A binder for this site on ThiS, a sulfur carrier protein from Shewanella, has to solve a mixed chemical problem. Greasy side chains that favor burial lie beside amides and charges of both signs, which need polar partners if they are to give up their water.

The target sequence is: MIQITINQQLENINTNVVLTELLDNKGISHNSVALVVNQRIIPRSQWHEYVCQPNDNIEFFSAVAGG

The starting antibody Fv is: VH: EVQLVESGGGLVQPGGSLRLSCAASGFTISEIFLHWVRKAPGKGLEWVARIIAGYNATRYADSVKGRFTISADTSKNTAYLQMNSLRAEDTAVYYCSRFRDIGEPAYAYWGQGTLVTVSS VL: DIQMTQSPSSLSASVGDRVTITCRASQDISDDLAWYQEKPGKAPKLLIYSADSLQSGVPSRFSGSRSGTDFTLTISSLQPEDFATYYCQQDHGYLSTFGQGTKVEIK

Predicted starting complex, target first:
């Protein structure tokens, strides 16, 4: 188990969880969000390979319709 | 080449409103951080707000929260700062910036700034 | 909020002097600290990123270091073009913050 922050809430998760698995476990559609880890936007193409680390600060943001 | 051009500054009375624009060229603003930073006369730099253009990802300094709204129109490649209930202490040059100054690759692009003066 | 306490607020130095400016963060910010140079009428210029990494095109007389929550900008031999105001900035927390600035003046 490692401790991370997701949208300002502390959570314990298993080791070796990648961002795609994190989203799937929370029932979040991959097309509907942007991911920011430690103040960096993580490209969608990298979500399947980014392994969550202890003390990571992860944020999800919803896409907005139109500008 | 990357350019950011601020506009919309001017003289306004306390309690008034202004809308600043930040027109970007040389890159697409969608899915990146854009920031507003200000410098008041005789004072240092103060971060004001941030957005991820195209997303509901806004943050504000406590000094402006509830009064200022950052937004973006990705179809116009332009970000905005709506400033309401202006106070004398909001007088500053306002910069639009695209920066990533932690990690690699590092970059920092700033506009020329636009002056906002809040005075009776 | 993460507060950045920058010191000194101003200093006077001669060309060729070694100049040291410090910032202290109110909590751990890892290496998420940048140093900027500001001259009158110009936008800020990035000097150092990630606490100790020199930005491309910045002279090697500039360096950054970290000890815990204490961060240092050093100019090893001050040049005429280095008289300016310097700021640290953290972008680790939910809100980004700058130090209050250090004005480096001609002695």
């Amino acid at each position: 188990m490692i401790q991370i922050t997701i949208n300002q809430q502390l959570e314990n998760i298993n080791t070796n969880v990648v961002l795609t698995e994190l989203l799937d476990n929370k029932g979040i559609s991959h097309n509907s969000v942007a991911l920011v880890v430690n103040q960096r936007i993580i490209p969608r193409s990298q979500w399947h390979e980014y392994v969550c680390q202890p003390n990571d600060n992860i944020e999800f943001f919803s896409a907005v319709a139109g500008g | 080449e990357v350019q950011l051009v601020e506009s919309g500054g001017g003289l306004v009375q306390p309690g008034g409103s202004l809308r600043l624009s930040c027109a970007a060229s040389g890159f697409t603003i969608s899915e990146i951080f854009l920031h507003w930073v200000r410098k008041a006369p005789g004072k240092g730099l103060e971060w004001v707000a941030r957005i991820i253009a195209g997303y509901n990802a806004t943050r504000y300094a406590d000094s402006v929260k509830g009064r200022f709204t950052i937004s973006a129109d990705t179809s116009k490649n332009t970000a905005y700062l709506q400033m309401n209930s202006l106070r004398a202490e909001d007088t500053a040059v306002y910069y639009c910036s695209r920066f990533r100054d932690i990690g690699e690759p590092a970059y920092a692009y700033w506009g020329q700034g636009t002056l906002v003066t809040v005075s009776s | 909020d993460i507060q950045m306490t920058q010191s000194p607020s101003s200093l006077s130095a001669s060309v060729g002097d070694r100049v040291t400016i410090t910032c202290r963060a109110s909590q751990d910010i890892s290496d998420d600290l940048a140093w900027y140079q500001e001259k009158p009428g110009k936008a800020p210029k990035l000097l150092i990123y990630s606490a100790d990494s020199l930005q491309s095109g910045v002279p090697s007389r500039f360096s950054g270091s970290r000890s815990g929550t204490d961060f240092t900008l050093t100019i090893s031999s001050l040049q005429p073009e280095d008289f300016a105001t310097y700021y640290c900035q953290q972008d680790h927390g939910y809100l980004s913050t700058f130090g209050q600035g250090t004005k480096v003046e001609i002695k």

Numbering runs sequentially along each chain. Antibody residues are marked HC or LC for heavy or light chain, and unmarked residues are the target's. All structures and binding effects here come from computation, not experiment.

Round 1 makes HC I52V and HC R100S. HC Ile52 rests against Ile41 and Phe61, while HC Arg100 sits near the like-charged Arg40. Predicted affinity falls, and the starting design remains the running best. The variant has no reliable pose, but shortening a hydrophobic contact may cost more than relieving the repulsion gains.

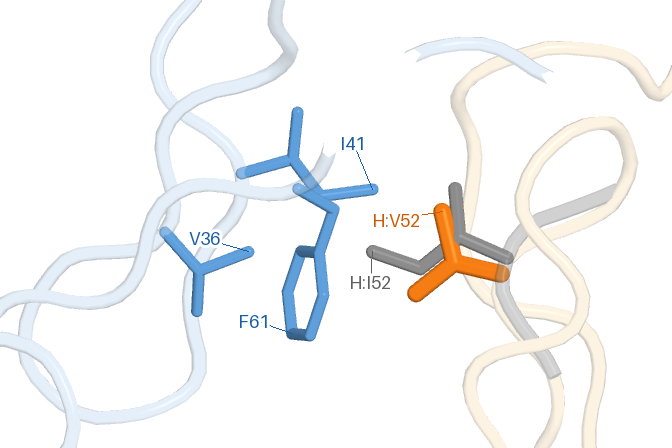
HC I52V beside Val36, Ile41 and Phe61, with the old side chain gray, the new one orange and target residues blue. Dashes in these pictures mark polar contacts in a single prediction; a bond that most other predictions lack is treated as absent in the text.

Round 2 pairs HC Y55I with HC R100K, again at the arginine near Arg40. HC Tyr55 spreads over Val33, Ala34, Phe61, Ser62 and Ala63 and hydrogen-bonds to Arg44. The pair lowers predicted affinity and is dropped. No trustworthy pose emerges, though isoleucine probably covers less than the ring did, and lysine keeps the like charge.

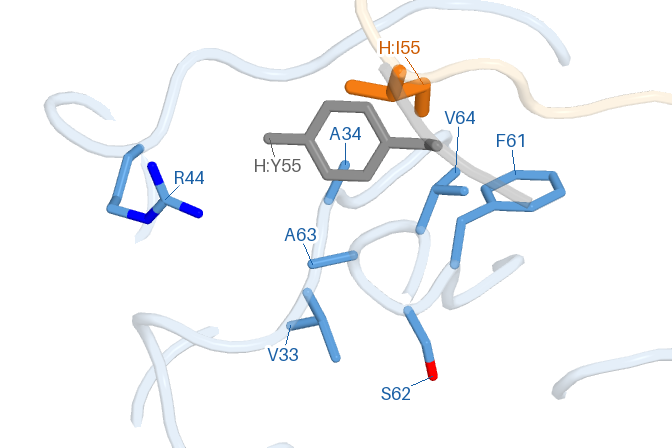
HC Y55I with Val33, Ala34, Arg44 and Phe61 through Val64.

In round 3, HC F33M replaces a ring lying on Val36, Gln39 and Ile41, and LC S30H replaces a serine with no steady contact. Predicted affinity rises sharply, and both changes carry forward. HC Met33 keeps Val36 and Gln39, while LC His30 hydrogen-bonds to the Pro54 backbone. HC Arg50 gains a salt bridge to Glu59, LC Asp28 bonds to Asn55, and HC Asp101 meets Arg40, although HC Tyr55 loses Val33, Arg44 and Ser62. A flexible methionine and a longer polar side chain may together let the antibody settle better.

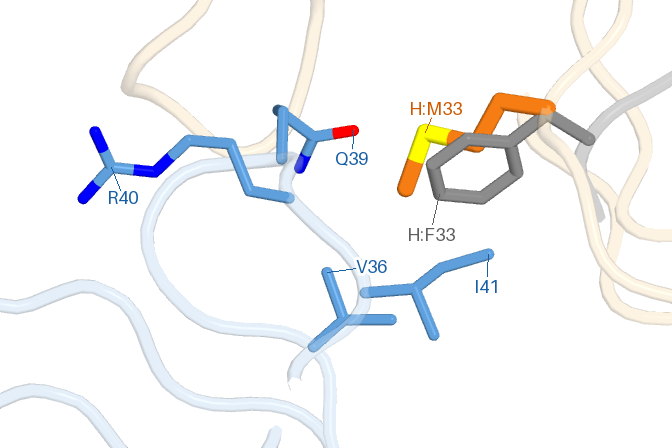
HC F33M among Val36, Gln39, Arg40 and Ile41.

Round 4 tries HC I32V, where the isoleucine only grazes Ile41, and HC Y55T, where the tyrosine covers Ala34 and Ala63. There is a large fall in predicted affinity, so neither stays. The binding geometry becomes uncertain. Losing the broad ring is the likelier cause, given how little the isoleucine touched.

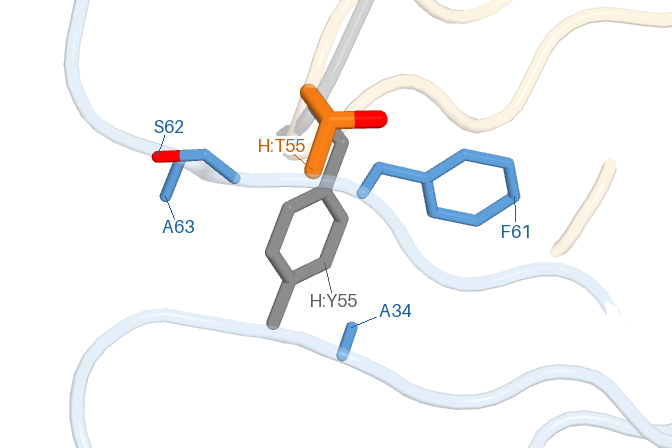
HC Y55T near Ala34, Phe61, Ser62 and Ala63, with the variant laid onto the earlier design's pose.

Round 5 turns acids into amides with LC D28N and LC D32N. LC Asp28 hydrogen-bonds to Asn55, and LC Asp32 forms a salt bridge with Arg40. Predicted affinity falls, leaving the running best in place. LC Asn28 still bonds to Asn55 through backbone, but LC Asn32 only brushes Asn38 and Arg40, and LC Tyr94 loses its bond to Gln8. Depriving Arg40 of its countercharge is the probable cost.

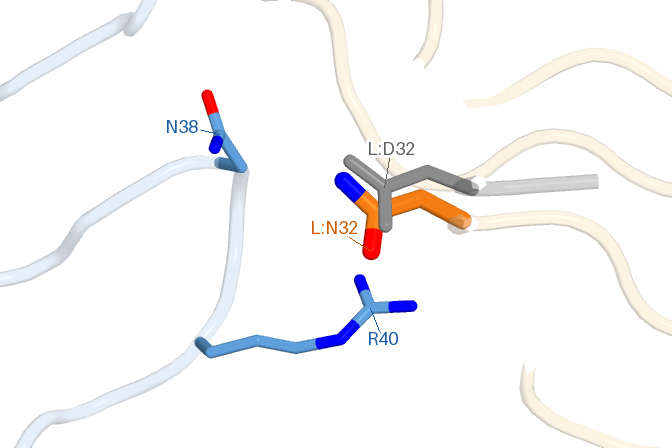
LC D32N next to Asn38 and Arg40.

In round 6 come LC G93E and LC Y94V. The glycine makes a backbone hydrogen bond with Gln39, and the tyrosine leans on and bonds to Gln8. Down goes predicted affinity, and both are discarded. The new side chains merely skim Gln39 and Asn57, with the valine also near Glu59, so specific bonds seem to have been traded for loose contact.

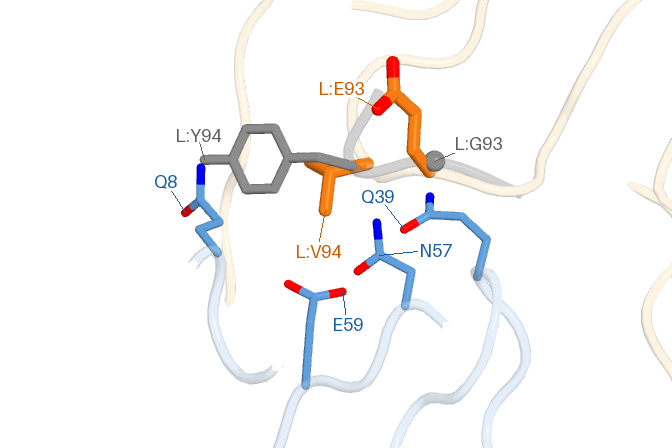
LC Y94V and LC G93E with Gln8, Gln39, Asn57 and Glu59.

Round 7 combines HC A57N, HC G103L, LC D91H and LC G93A. HC Ala57 touches Phe61, HC Gly103 has no steady partner, LC Asp91 lies against Gln39, and LC Gly93 bonds to it. Predicted affinity rises, making this the running best. HC Asn57 stays on Phe61, while LC His91 and LC Ala93 make only faint contact. HC Leu103 now forms a backbone hydrogen bond with Arg40, and HC Ile102 pairs backbone to backbone with Ile41. This anchoring of the third heavy-chain loop plausibly outweighs losses such as the bond from LC His92 to Asn38, though no single change can be credited.

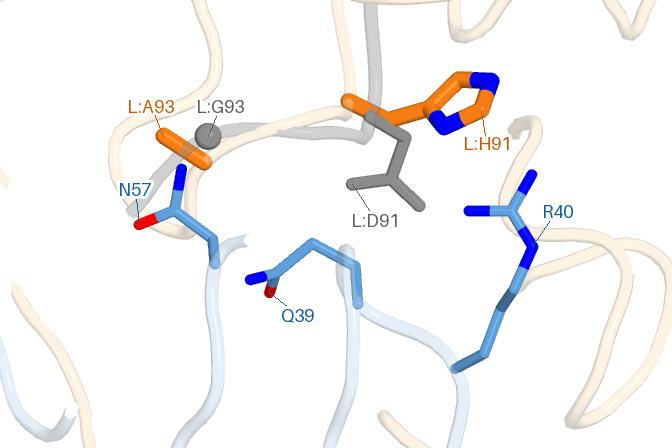
LC D91H and LC G93A near Gln39, Arg40 and Asn57.

Round 8 applies HC L103Y to the residue bonded to Arg40, and LC A93E to one just brushing Gln39 and Asn57. Predicted affinity falls steeply, and the pair is rejected. The complex cannot be placed with confidence. Tyrosine may crowd the loop, but glutamate at LC 93 was also part of an earlier fall.

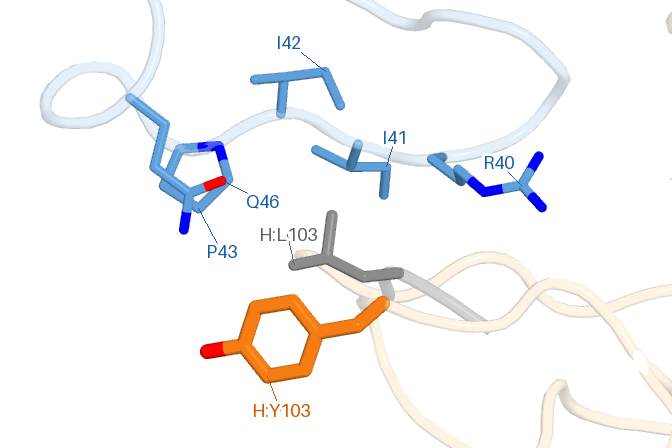
HC L103Y by Arg40 through Pro43 and Gln46, with the variant laid onto the earlier design's pose.

Round 9 removes aromatic rings with HC F99N and LC Y94P, which lie against Gln39 and Gln8 respectively. The result is a rise in predicted affinity, and both join the running best. HC Asn99 hardly reaches Gln39, LC Pro94 nestles against Asn57 and Glu59, and HC Ile102 shifts its packing from Ile41 to Pro43. Proline may hold its loop in a shape that valine did not, although the accompanying changes differ.

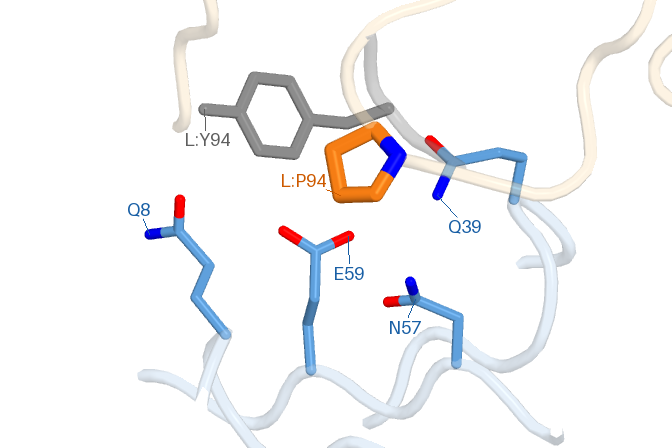
LC Y94P with Gln8, Gln39, Asn57 and Glu59.

Round 10 tests HC I52T, at the contact with Ile41, and HC Y55F, at the ring over Ala34, Phe61 and Ala63. Predicted affinity falls, and neither is kept. HC Phe55 retains the same neighbors, whereas HC Thr52 leaves Ile41 for Phe61. That points to the smaller, more polar threonine, though the missing tyrosine hydroxyl could matter too.

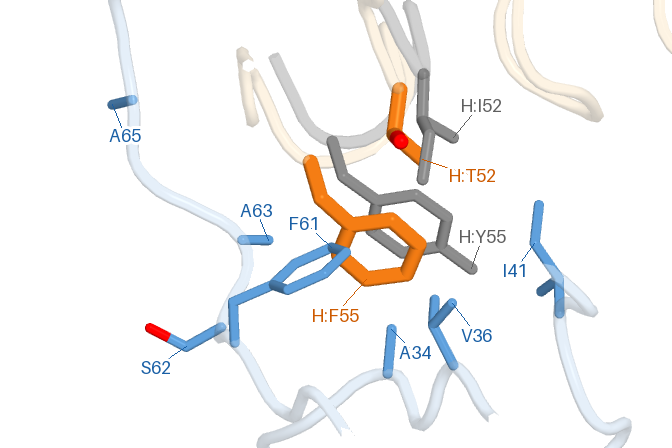
HC Y55F and HC I52T amid Ala34, Val36, Ile41, Phe61 and Ala63.

For round 11, HC G54A alters a glycine with no lasting contact, and LC D28Y alters the aspartate bonded to Asn55. Predicted affinity holds about level, so the running best stands. HC Ala54 grazes Ala65, LC Tyr28 lies against Asn55 without the hydrogen bond, and HC Leu103 loses a contact with Ile42. The bond to Asn55 appears replaceable by packing.

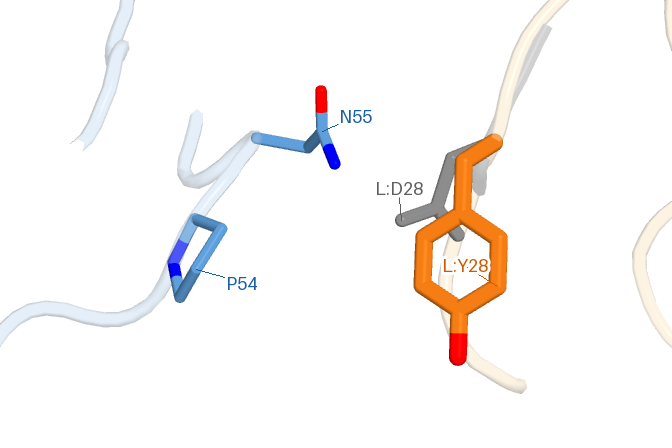
LC D28Y beside Pro54 and Asn55.

Round 12 brings HC M33Q, HC I102Y, LC H30Y and LC D32Q. HC Met33 covers Val36, Gln39 and Ile41, and HC Ile102 bonds to Ile41 and touches Pro43. LC His30 engages Pro54 and Asp56, and LC Asp32 pairs with Arg40. A steep fall in predicted affinity rules the set out. No dependable pose remains to apportion blame, but an amide on a greasy patch and a lost countercharge are both plausible costs.

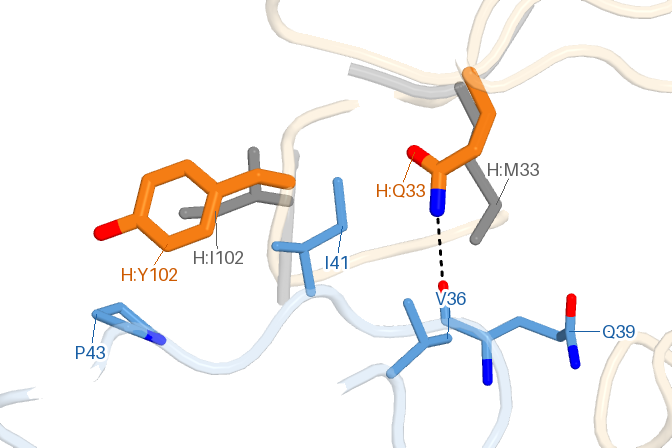
HC I102Y and HC M33Q near Val36, Gln39, Ile41 and Pro43.

Round 13 makes HC R50S and LC P94K. The arginine bonds to Gln39 and salt-bridges Glu59, while the proline sits against Asn57 and Glu59. Predicted affinity falls a long way, and both are set aside. The pose is unresolved. Serine is presumably too short for the arginine's partners, and a lysine nearby does not appear to compensate.

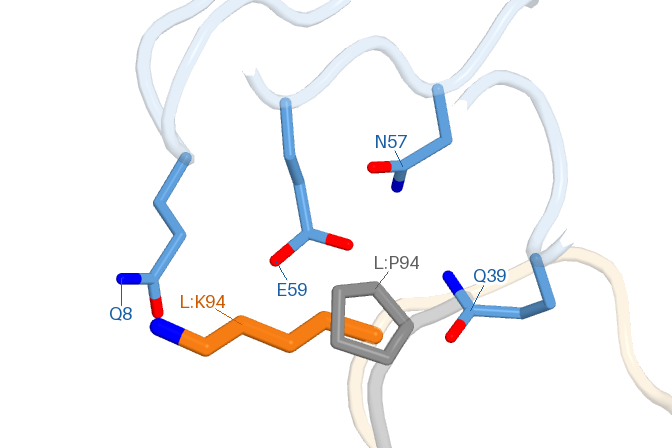
LC P94K near Gln8, Gln39, Asn57 and Glu59, with the variant laid onto the earlier design's pose.

Round 14 enlarges side chains with HC I102W and LC A93Q. The isoleucine holds Ile41 and Pro43, and the alanine skims Gln39 and Asn57. Again predicted affinity falls heavily, and the running best is unchanged. HC Trp102 lands on a different patch, at Ala34, Phe61, Ser62 and Ala63. LC Gln93 bonds to the Gln39 backbone, but contacts with Ile41, Ile42 and Asn55 are lost. The bulky indole probably forces a poorer docking arrangement.

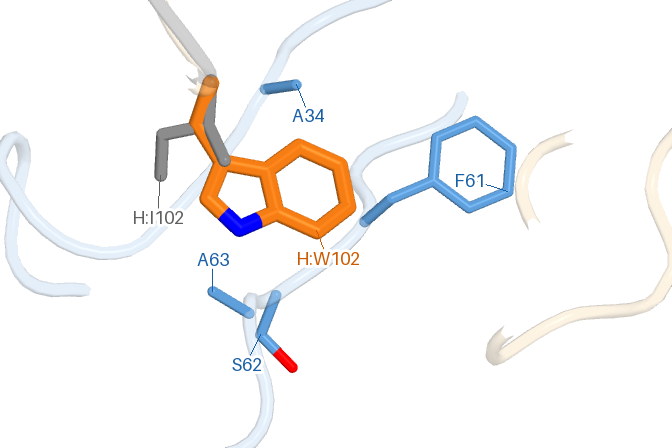
HC I102W at Ala34, Phe61, Ser62 and Ala63, with the old binder laid onto the new pose.

Round 15 joins HC L103G to LC D28Y. The leucine bonds to Arg40 and touches Ile42, and the aspartate bonds to Asn55. Predicted affinity is essentially unmoved, and neither change is adopted. HC Gly103 keeps the backbone bond and LC Tyr28 rests on Asn55, suggesting that neither original side chain is essential. HC Met33 loses Ile41 and HC Ile102 loses Ile41 and Pro43, so the contacts do not explain the level result.

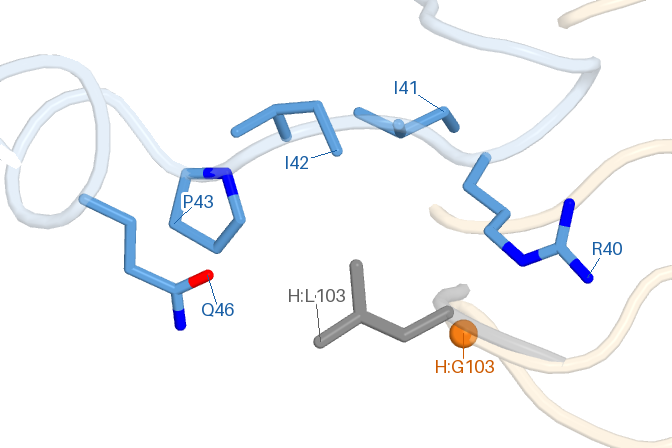
HC L103G alongside Arg40 through Pro43 and Gln46.

The overall best is the round 9 design, with a confidently modelled interface and predicted affinity far above the start. It carries HC F33M, A57N, F99N and G103L, and LC S30H, D91H, G93A and Y94P.

Its sequence is: VH: EVQLVESGGGLVQPGGSLRLSCAASGFTISEIMLHWVRKAPGKGLEWVARIIAGYNNTRYADSVKGRFTISADTSKNTAYLQMNSLRAEDTAVYYCSRNRDILEPAYAYWGQGTLVTVSS VL: DIQMTQSPSSLSASVGDRVTITCRASQDIHDDLAWYQEKPGKAPKLLIYSADSLQSGVPSRFSGSRSGTDFTLTISSLQPEDFATYYCQQHHAPLSTFGQGTKVEIK

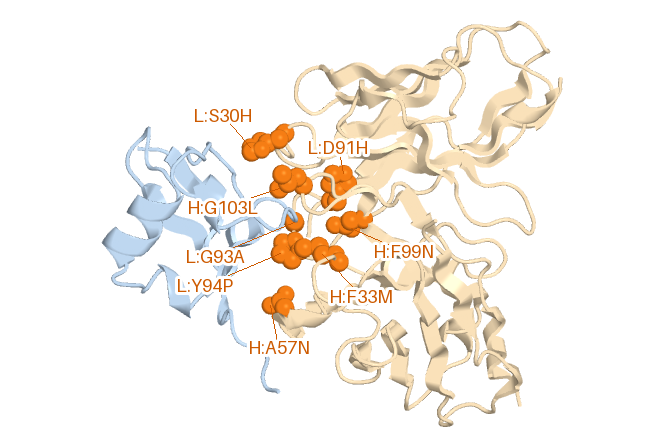
The whole final complex, with the target pale blue, the binder pale orange and side chains that differ from the start as orange spheres.

Although no change was tested alone, the predictions favor a hydrophobic center flanked by matched charges. That means methionine at HC 33 and isoleucine at HC 52 over the Val36 and Ile41 patch, and an aromatic ring at HC 55 over Ala34, Phe61 and Ala63. Glu59 is served by arginines at HC 50 and HC 59, and Arg40 by aspartate at LC 32. HC 102 and HC 103 supply backbone bonds to Ile41 and Arg40, histidine at LC 30 reaches the Pro54 backbone, and proline at LC 94 fits against Asn57 and Glu59. LC 28 seems more forgiving. The predictions argue against shrinking HC 52 or HC 55, removing either salt-bridging charge at HC 50 or LC 32, placing large aromatics at HC 102 or HC 103, and putting long polar side chains at LC 93.